# Mutating a minibinder against the bacterial phosphatase SixA

The target was SixA, a putative bacterial phosphohistidine phosphatase.

Target sequence: MIVRHAKSDWDNAGISDFDRPLNHRGFKSASEMAQRLHKKGIVPQYLLSSPALRARTTASIFAETLNLAGPSYNQSIYEANYPALLHIINNLPDAYQFVALFGHNPGLSDLLYNLTGQIYDMPTCAIAVVDFDIDSWKEVSGGTGNISYYDYPKNGD

Starting binder: MLSDEEYDKLFARFFKALFIVEMGYPPEEAKRRAETIRNVFSAKQRRYYVEKYGEDFLKFLEALQ

This is the structural model for those sequences.
Amino acid sequence: MIVRHAKSDWDNAGISDFDRPLNHRGFKSASEMAQRLHKKGIVPQYLLSSPALRARTTASIFAETLNLAGPSYNQSIYEANYPALLHIINNLPDAYQFVALFGHNPGLSDLLYNLTGQIYDMPTCAIAVVDFDIDSWKEVSGGTGNISYYDYPKNGD
Amino acid sequence: MLSDEEYDKLFARFFKALFIVEMGYPPEEAKRRAETIRNVFSAKQRRYYVEKYGEDFLKFLEALQ
């Protein structure tokens, strides 16, 4: 599962980009999207997030709504490109078969395209579930994934 | 000027109100969810948020009356 952090404001006066919080709409959207997953029974076993405030807040909302342990954090996800994200995925523990990754664009949109060959937009708080016919996370590579679920806050016209 | 402790209390009240008004959570659940958000933010980040979004905070508190 790939999740782009929920909405934050563009005004960064007095704080760093890393510390930029979700705005009010971002909190609402993260809660609603997590509730959609819960209602559909789409529940990952392990949550891995960028430690940036907007991403870790989104992941924490998902963890609570889905009745999961709090997320783990990896600094390398913050502003990561596709090769860095693929490397992180290749090093995931094989004990988990379904993992959620919370991060940022353009890296997440590029990751989704490279894994699946499909062009999907990743707006704030978009969710994409990518299935792989593999035995280990080390086998994840370009073209090995298929999208089985895609949703975003305003999906439904 | 508010202390860090006063900002932390306002932050918790704001998020409890937001979760009741916007998401329709029961008060006990809204409180737990507000504590989760509080724990994600540092004291400096909570102060920044309360100062930036203070007007929205008041609107949610009024909506609970």

Every structure and verdict on binding here was computed, and none was checked by experiment.

## Candidate 1

The binder received tyrosine in place of Met23, which touched target Lys28, Ser31 and Glu32, and serine in place of Phe60, which touched target His24. By the model, it was much less likely to bind than the starting design. No reliable pose emerged, so neither mutation could be singled out.

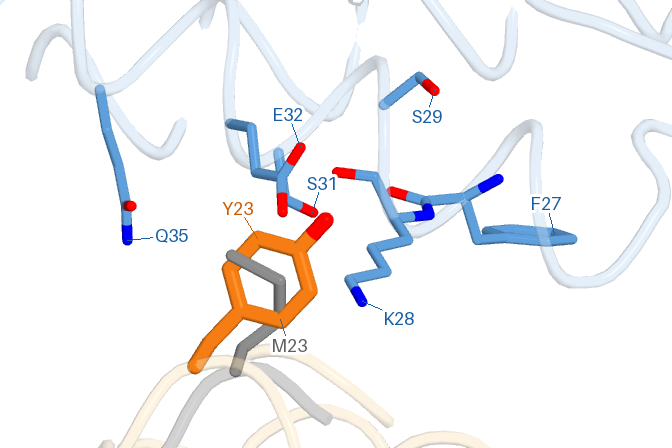
Tyrosine (orange) in place of Met23 (gray), overlaid on the earlier pose near target Lys28, Ser31 and Glu32 (blue). Here and below, any dashes link polar atoms that lie close in one sampled model; a bond that most other predictions lack is treated as absent in the text.

## Candidate 2

Isoleucine went in place of Phe41, a loop residue against target Pro21, Phe27 and Leu53, and arginine in place of Tyr53, which hydrogen-bonded to target Asp9. Predicted binding became far less likely, with no dependable pose. Isoleucine may have been too small to cover that hydrophobic patch.

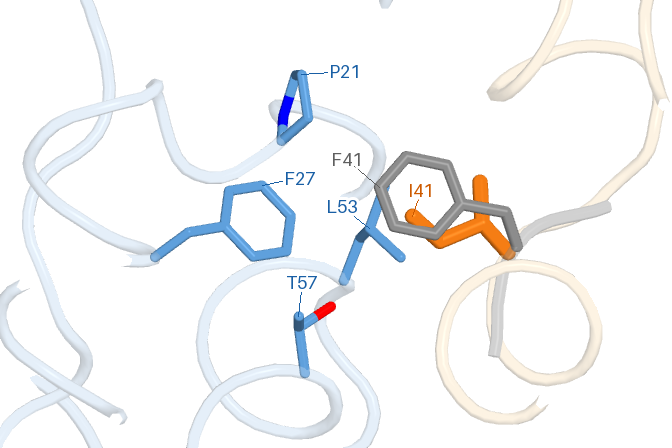
Isoleucine in place of Phe41, overlaid on the earlier pose by target Pro21, Phe27 and Leu53.

## Candidate 3

This candidate had tyrosine in place of both Phe15 and Phe60, which met target Phe27 and His24 respectively. The model judged it much less likely to bind and could not position it convincingly. Burying a new hydroxyl without a partner may have been costly.

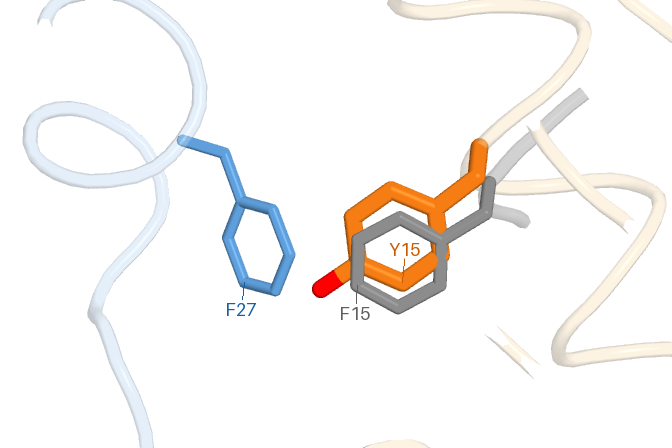
Tyrosine in place of Phe15, with target Phe27.

## Candidate 4

Tyrosine came in place of Gln45, which hydrogen-bonded to target Asp19 and Arg56 and touched Leu53, and valine in place of Tyr48, which lay against target Ile15 and Pro21. The modelled chance of binding fell steeply, and the pose was uncertain. Glutamine's paired donor and acceptor, or the ring's reach at 48, may have been missed.

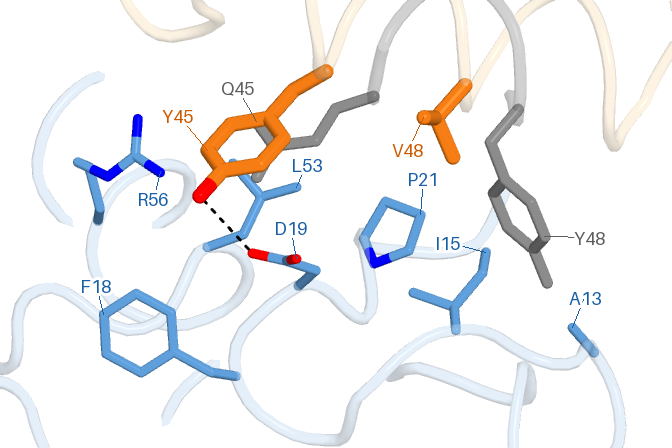
Tyrosine in place of Gln45 and valine in place of Tyr48, near target Ile15, Asp19, Pro21 and Arg56.

## Candidate 5

The mutations were glutamine in place of Phe19, which only grazed target Ser31, and phenylalanine in place of Thr36, which hydrogen-bonded to target Glu64. Binding was far less likely by the model, which found no trustworthy pose. Phenylalanine could not keep threonine's side-chain hydrogen bonding, and losing Phe19 may have disturbed the binder's fold.

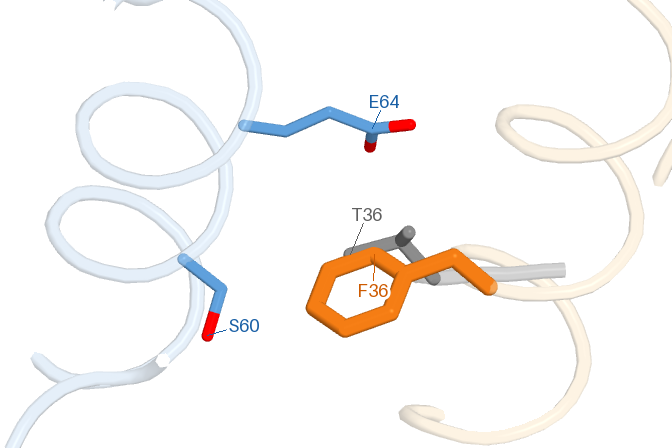
Phenylalanine in place of Thr36, overlaid on the earlier pose beside target Ser60 and Glu64.

## Candidate 6

Phenylalanine went in place of both Leu18, which touched target His24 from the first helix, and Tyr25, a loop residue hydrogen-bonded to target Gln35. The model rated this candidate more likely to bind, and it became the current lead. Phe18 reached target His24, Phe27 and Lys28, while Phe25 rested against Gln35 without the hydrogen bond. The larger ring at 18 plausibly covered more of the target helix, though neither mutation was tried alone.

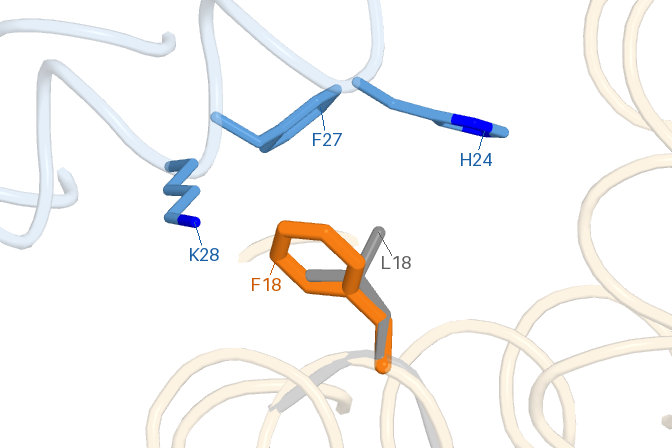
Phenylalanine in place of Leu18, with target His24, Phe27 and Lys28.

## Candidate 7

The current lead received leucine in place of Phe57, which touched target His24, and methionine in place of Phe60, now without a steady contact. It was about as likely to bind, by the model, so neither was kept. Leu57 still met His24 and Met60 made no lasting contact, suggesting that other hydrophobic side chains could serve here.

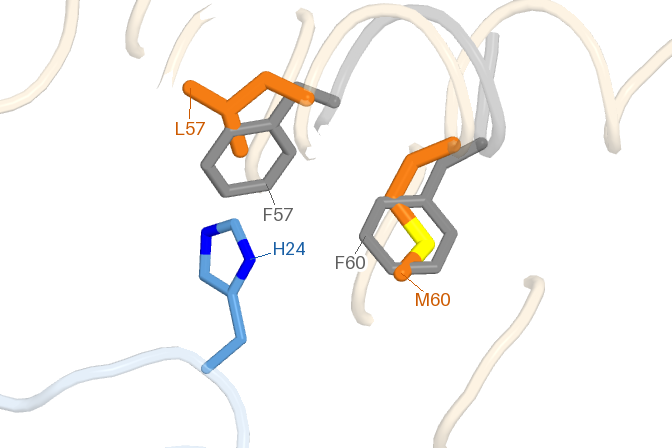
Leucine in place of Phe57 and methionine in place of Phe60, near target His24.

## Candidate 8

Glutamine went in place of Tyr48, the neighbor of target Ile15 and Pro21, and histidine in place of the loosely engaged Phe60. The prediction put this candidate as less likely to bind. Gln48 kept Ile15 but lost Pro21, His60 found no stable partner, and binder Lys52 lost its hydrogen bond to the backbone of target Asp11. New contacts with target His24 and Ser60 appeared elsewhere, but perhaps could not replace a ring against proline.

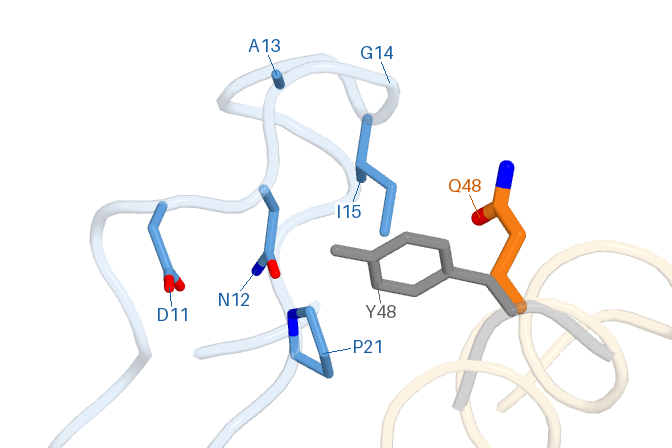
Glutamine in place of Tyr48, near target Ile15 and Pro21.

## Candidate 9

Here asparagine stood in place of Gln45, the partner of target Asp19 and Arg56, and leucine in place of Tyr53, which hydrogen-bonded to target Asp9 and touched His24. Binding became less likely in the model. Asn45 retained only target Leu53, probably being too short for the hydrogen bonds, and the binder's new leucine held no steady contact. Binder Lys52 also lost its backbone bond, although Tyr48 and Tyr49 gained target Trp10.

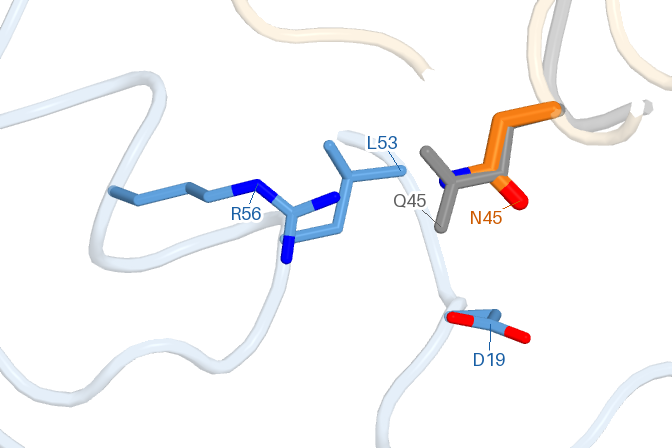
Asparagine in place of Gln45, with target Asp19, Leu53 and Arg56.

## Candidate 10

Threonine went in place of Phe18, which spanned target His24, Phe27 and Lys28, and arginine in place of Tyr49, which touched target Pro21, His24 and Phe27 and hydrogen-bonded to His24 and the Leu22 backbone. The model found binding much less likely and gave no credible pose. Both rings had covered Phe27, which polar replacements probably suited poorly.

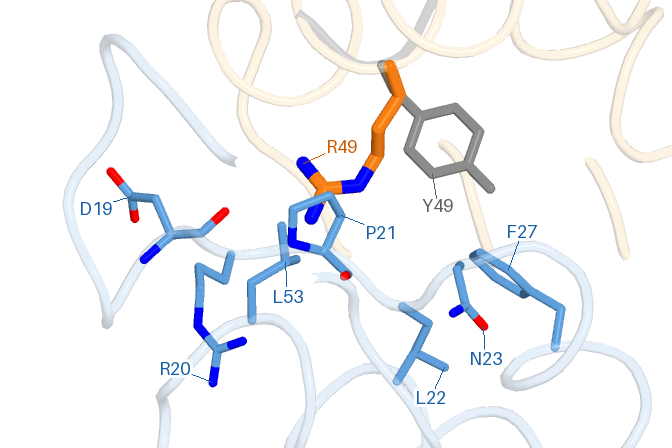
Arginine in place of Tyr49, overlaid on the earlier pose near target Pro21, Leu22 and Phe27.

## Candidate 11

Glycine in place of Arg33, which touched target Glu64 and hydrogen-bonded to Thr65, accompanied leucine in place of Tyr53, the partner of target Asp9. This pair was far less likely to bind, by the model, and its placement was unresolved. The same leucine had done less harm in candidate 9, which cast suspicion on glycine, a residue that also destabilizes helices.

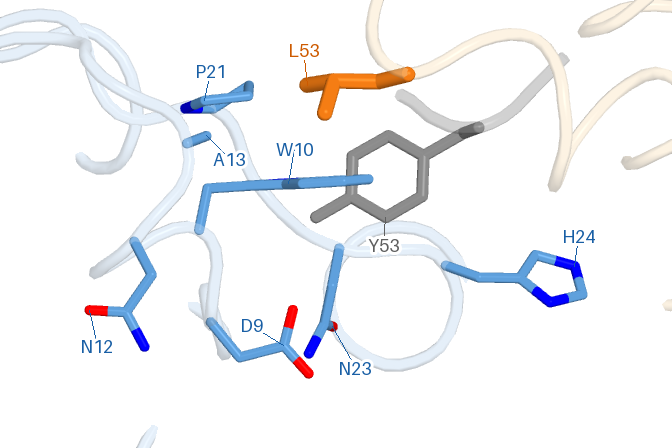
Leucine in place of Tyr53, near target Asp9 and His24.

## Candidate 12

Phenylalanine went in place of Tyr49, which hydrogen-bonded to target Leu22 and His24, and aspartate in place of Lys52, which bonded to target Asp11 and Asn12. The computed likelihood of binding dropped. Phe49 kept only target Pro21 and Phe27, and Asp52 merely touched Asn12. Binder Tyr48 lost Pro21 and Tyr53 lost its Asp9 bond, despite gains elsewhere. Turning a salt bridge with Asp11 into like charges may have unsettled this loop.

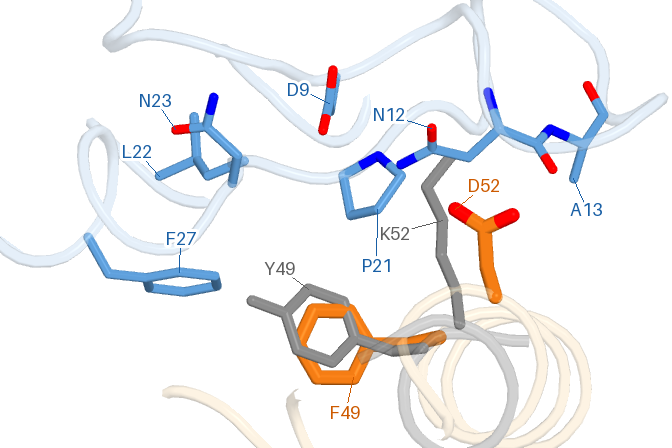
Phenylalanine in place of Tyr49 and aspartate in place of Lys52, near target Asn12, Pro21 and Phe27.

## Candidate 13

This one carried methionine in place of Phe15, which met target Phe27, and aspartate in place of Glu55, which had no regular target partner. Its predicted chance of binding was essentially unchanged, and the current lead stayed. Met15 still reached Phe27, apparently supplying enough nonpolar surface. Asp55 stayed unengaged, and binder Phe60 regained target His24.

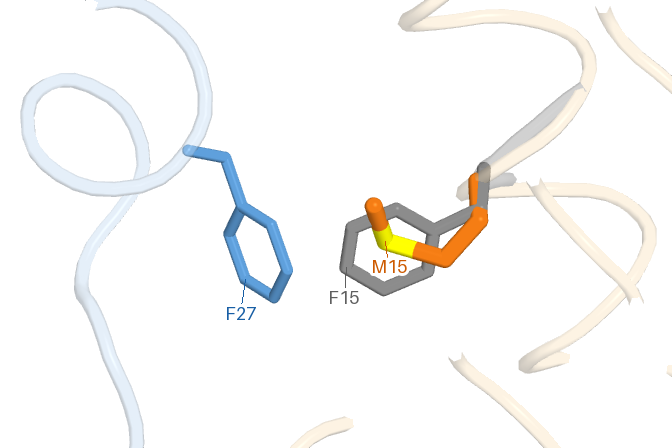
Methionine in place of Phe15, with target Phe27.

## Candidate 14

Phenylalanine came in place of Tyr48, against target Ile15 and Pro21, and isoleucine in place of Phe60, which lacked a steady contact. The model saw binding as neither more nor less likely, so both were dropped. Phe48 preserved both contacts and Ile60 just brushed target His24. At 48, the ring seemed to matter more than the hydroxyl.

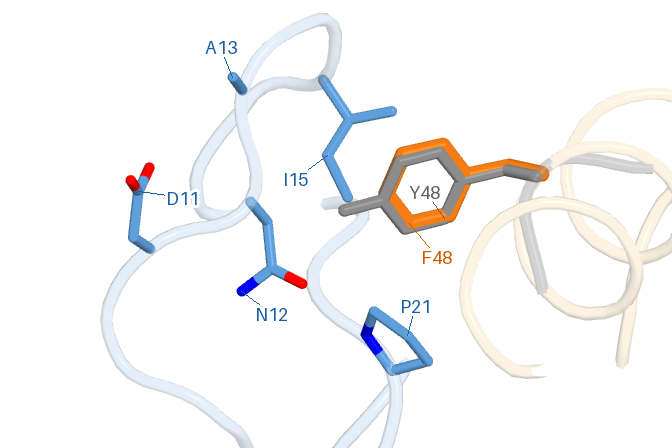
Phenylalanine in place of Tyr48, with target Ile15 and Pro21.

## Candidate 15

Methionine in place of Phe15 was combined with phenylalanine in place of Tyr49, both old residues having touched target Phe27. By the model, the combination was more likely to bind, and it took over as the current lead. Met15 kept Phe27, and Phe49 kept target Pro21 and Phe27 while giving up His24 and the hydrogen bonds. Binder Gln45 added close contact with target Asp19, and Phe60 with His24. These contacts did not clearly explain the gain, but it suggested that Asp52 had been the liability in candidate 12.

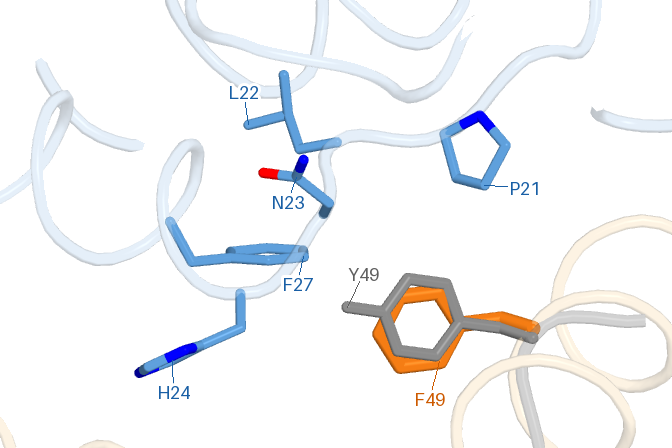
Phenylalanine in place of Tyr49, near target Pro21, His24 and Phe27.

## Candidate 16

The current lead received tyrosine in place of Glu22, which formed a salt bridge with target Lys28, and alanine in place of Ile37, which lay against target Phe27 and Ile61. Modelled binding was much less likely, with no convincing pose. The lost charge pair, a cavity left by alanine, or both could have been responsible.

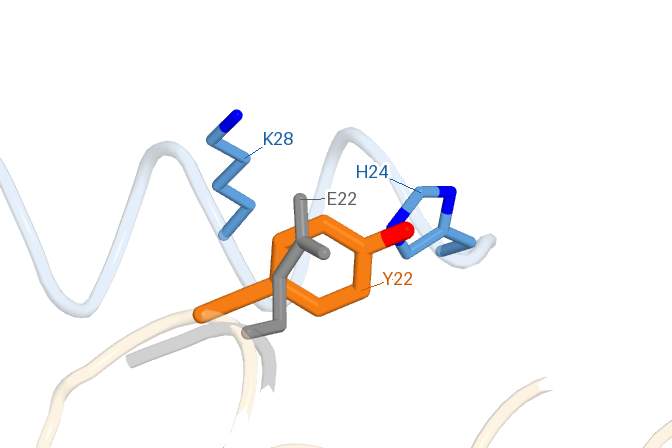
Tyrosine in place of Glu22, overlaid on the earlier pose by target His24 and Lys28.

## Candidate 17

Arginine went in place of Met23, beside target Lys28 and Ser31, and alanine in place of Val40, which touched target Arg56 and Thr57 and made a backbone hydrogen bond to Arg56. The model considered binding far less likely and settled on no pose. Arginine may have been unwelcome near Lys28, while alanine offered less surface.

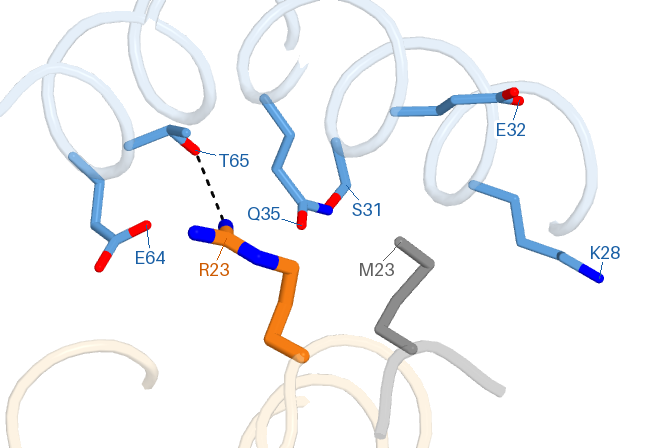
Arginine in place of Met23, near target Lys28, Ser31 and Glu64.

## Candidate 18

Arginine in place of Met23, the neighbor of target Lys28 and Ser31, was paired with aspartate in place of Lys52, now only skimming target Asp11 and Asn12. This candidate was much less likely to bind, by the model. Arg23 turned toward target Gln35, Glu64 and Thr65, and Asp52 touched Asn12. Binder Arg23 and Arg33 both gained salt bridges to Glu64, but Arg33 lost its Thr65 bond, Thr36 its Glu64 bond, and Phe18 its His24 contact. The new charge pairs seemed to disrupt an existing network.

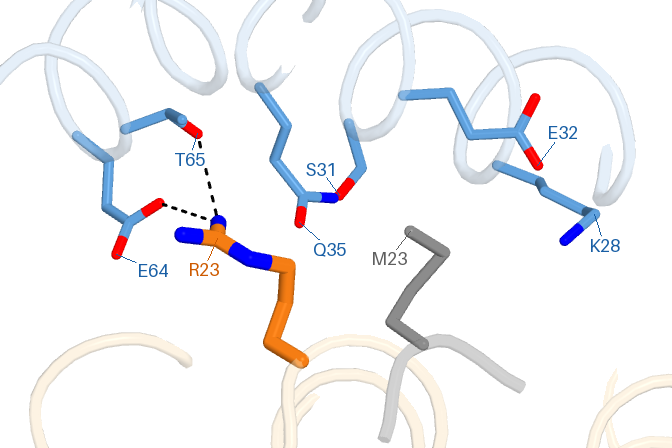
Arginine in place of Met23, with target Gln35, Glu64 and Thr65.

## What the predictions favor against SixA

Candidate 15 was the best overall, far more likely to bind than the start by the model, with a confidently predicted interface. It carried Met15, Phe18, Phe25 and Phe49.

Final binder: MLSDEEYDKLFARFMKAFFIVEMGFPPEEAKRRAETIRNVFSAKQRRYFVEKYGEDFLKFLEALQ

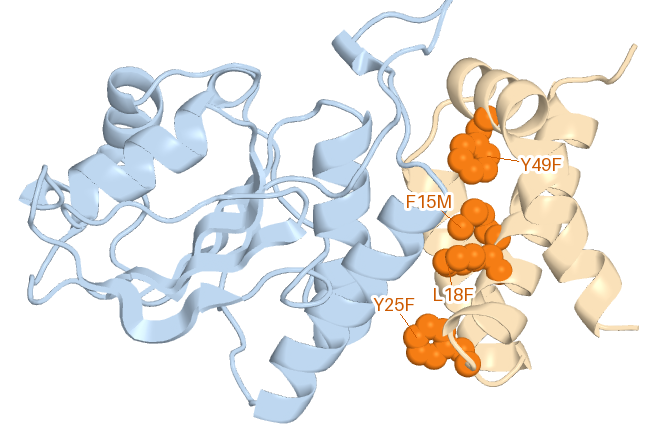
The final complex, with the target pale blue, the binder pale orange and the mutated side chains as orange spheres.

The predictions favored a hydrophobic cover over target Phe27 and Pro21, supplied by binder Met15, Phe18, Ile37, Phe41 and Phe49, with an aromatic ring at 48. Binder Met23 and Val40 extended that surface, while 57 and 60 tolerated other hydrophobic residues.

Around it, the favored designs kept well-matched polar pairs: binder Glu22 with target Lys28, Gln45 with Asp19 and Arg56, Tyr53 with Asp9, and Arg32, Arg33 and Thr36 with Glu64 or Thr65.

The predictions argued against shrinking the central hydrophobic residues or making them polar, shortening Gln45, replacing Met23 with tyrosine or arginine, and putting aspartate at 52. Because mutations always came in pairs, each single-position preference remained an inference.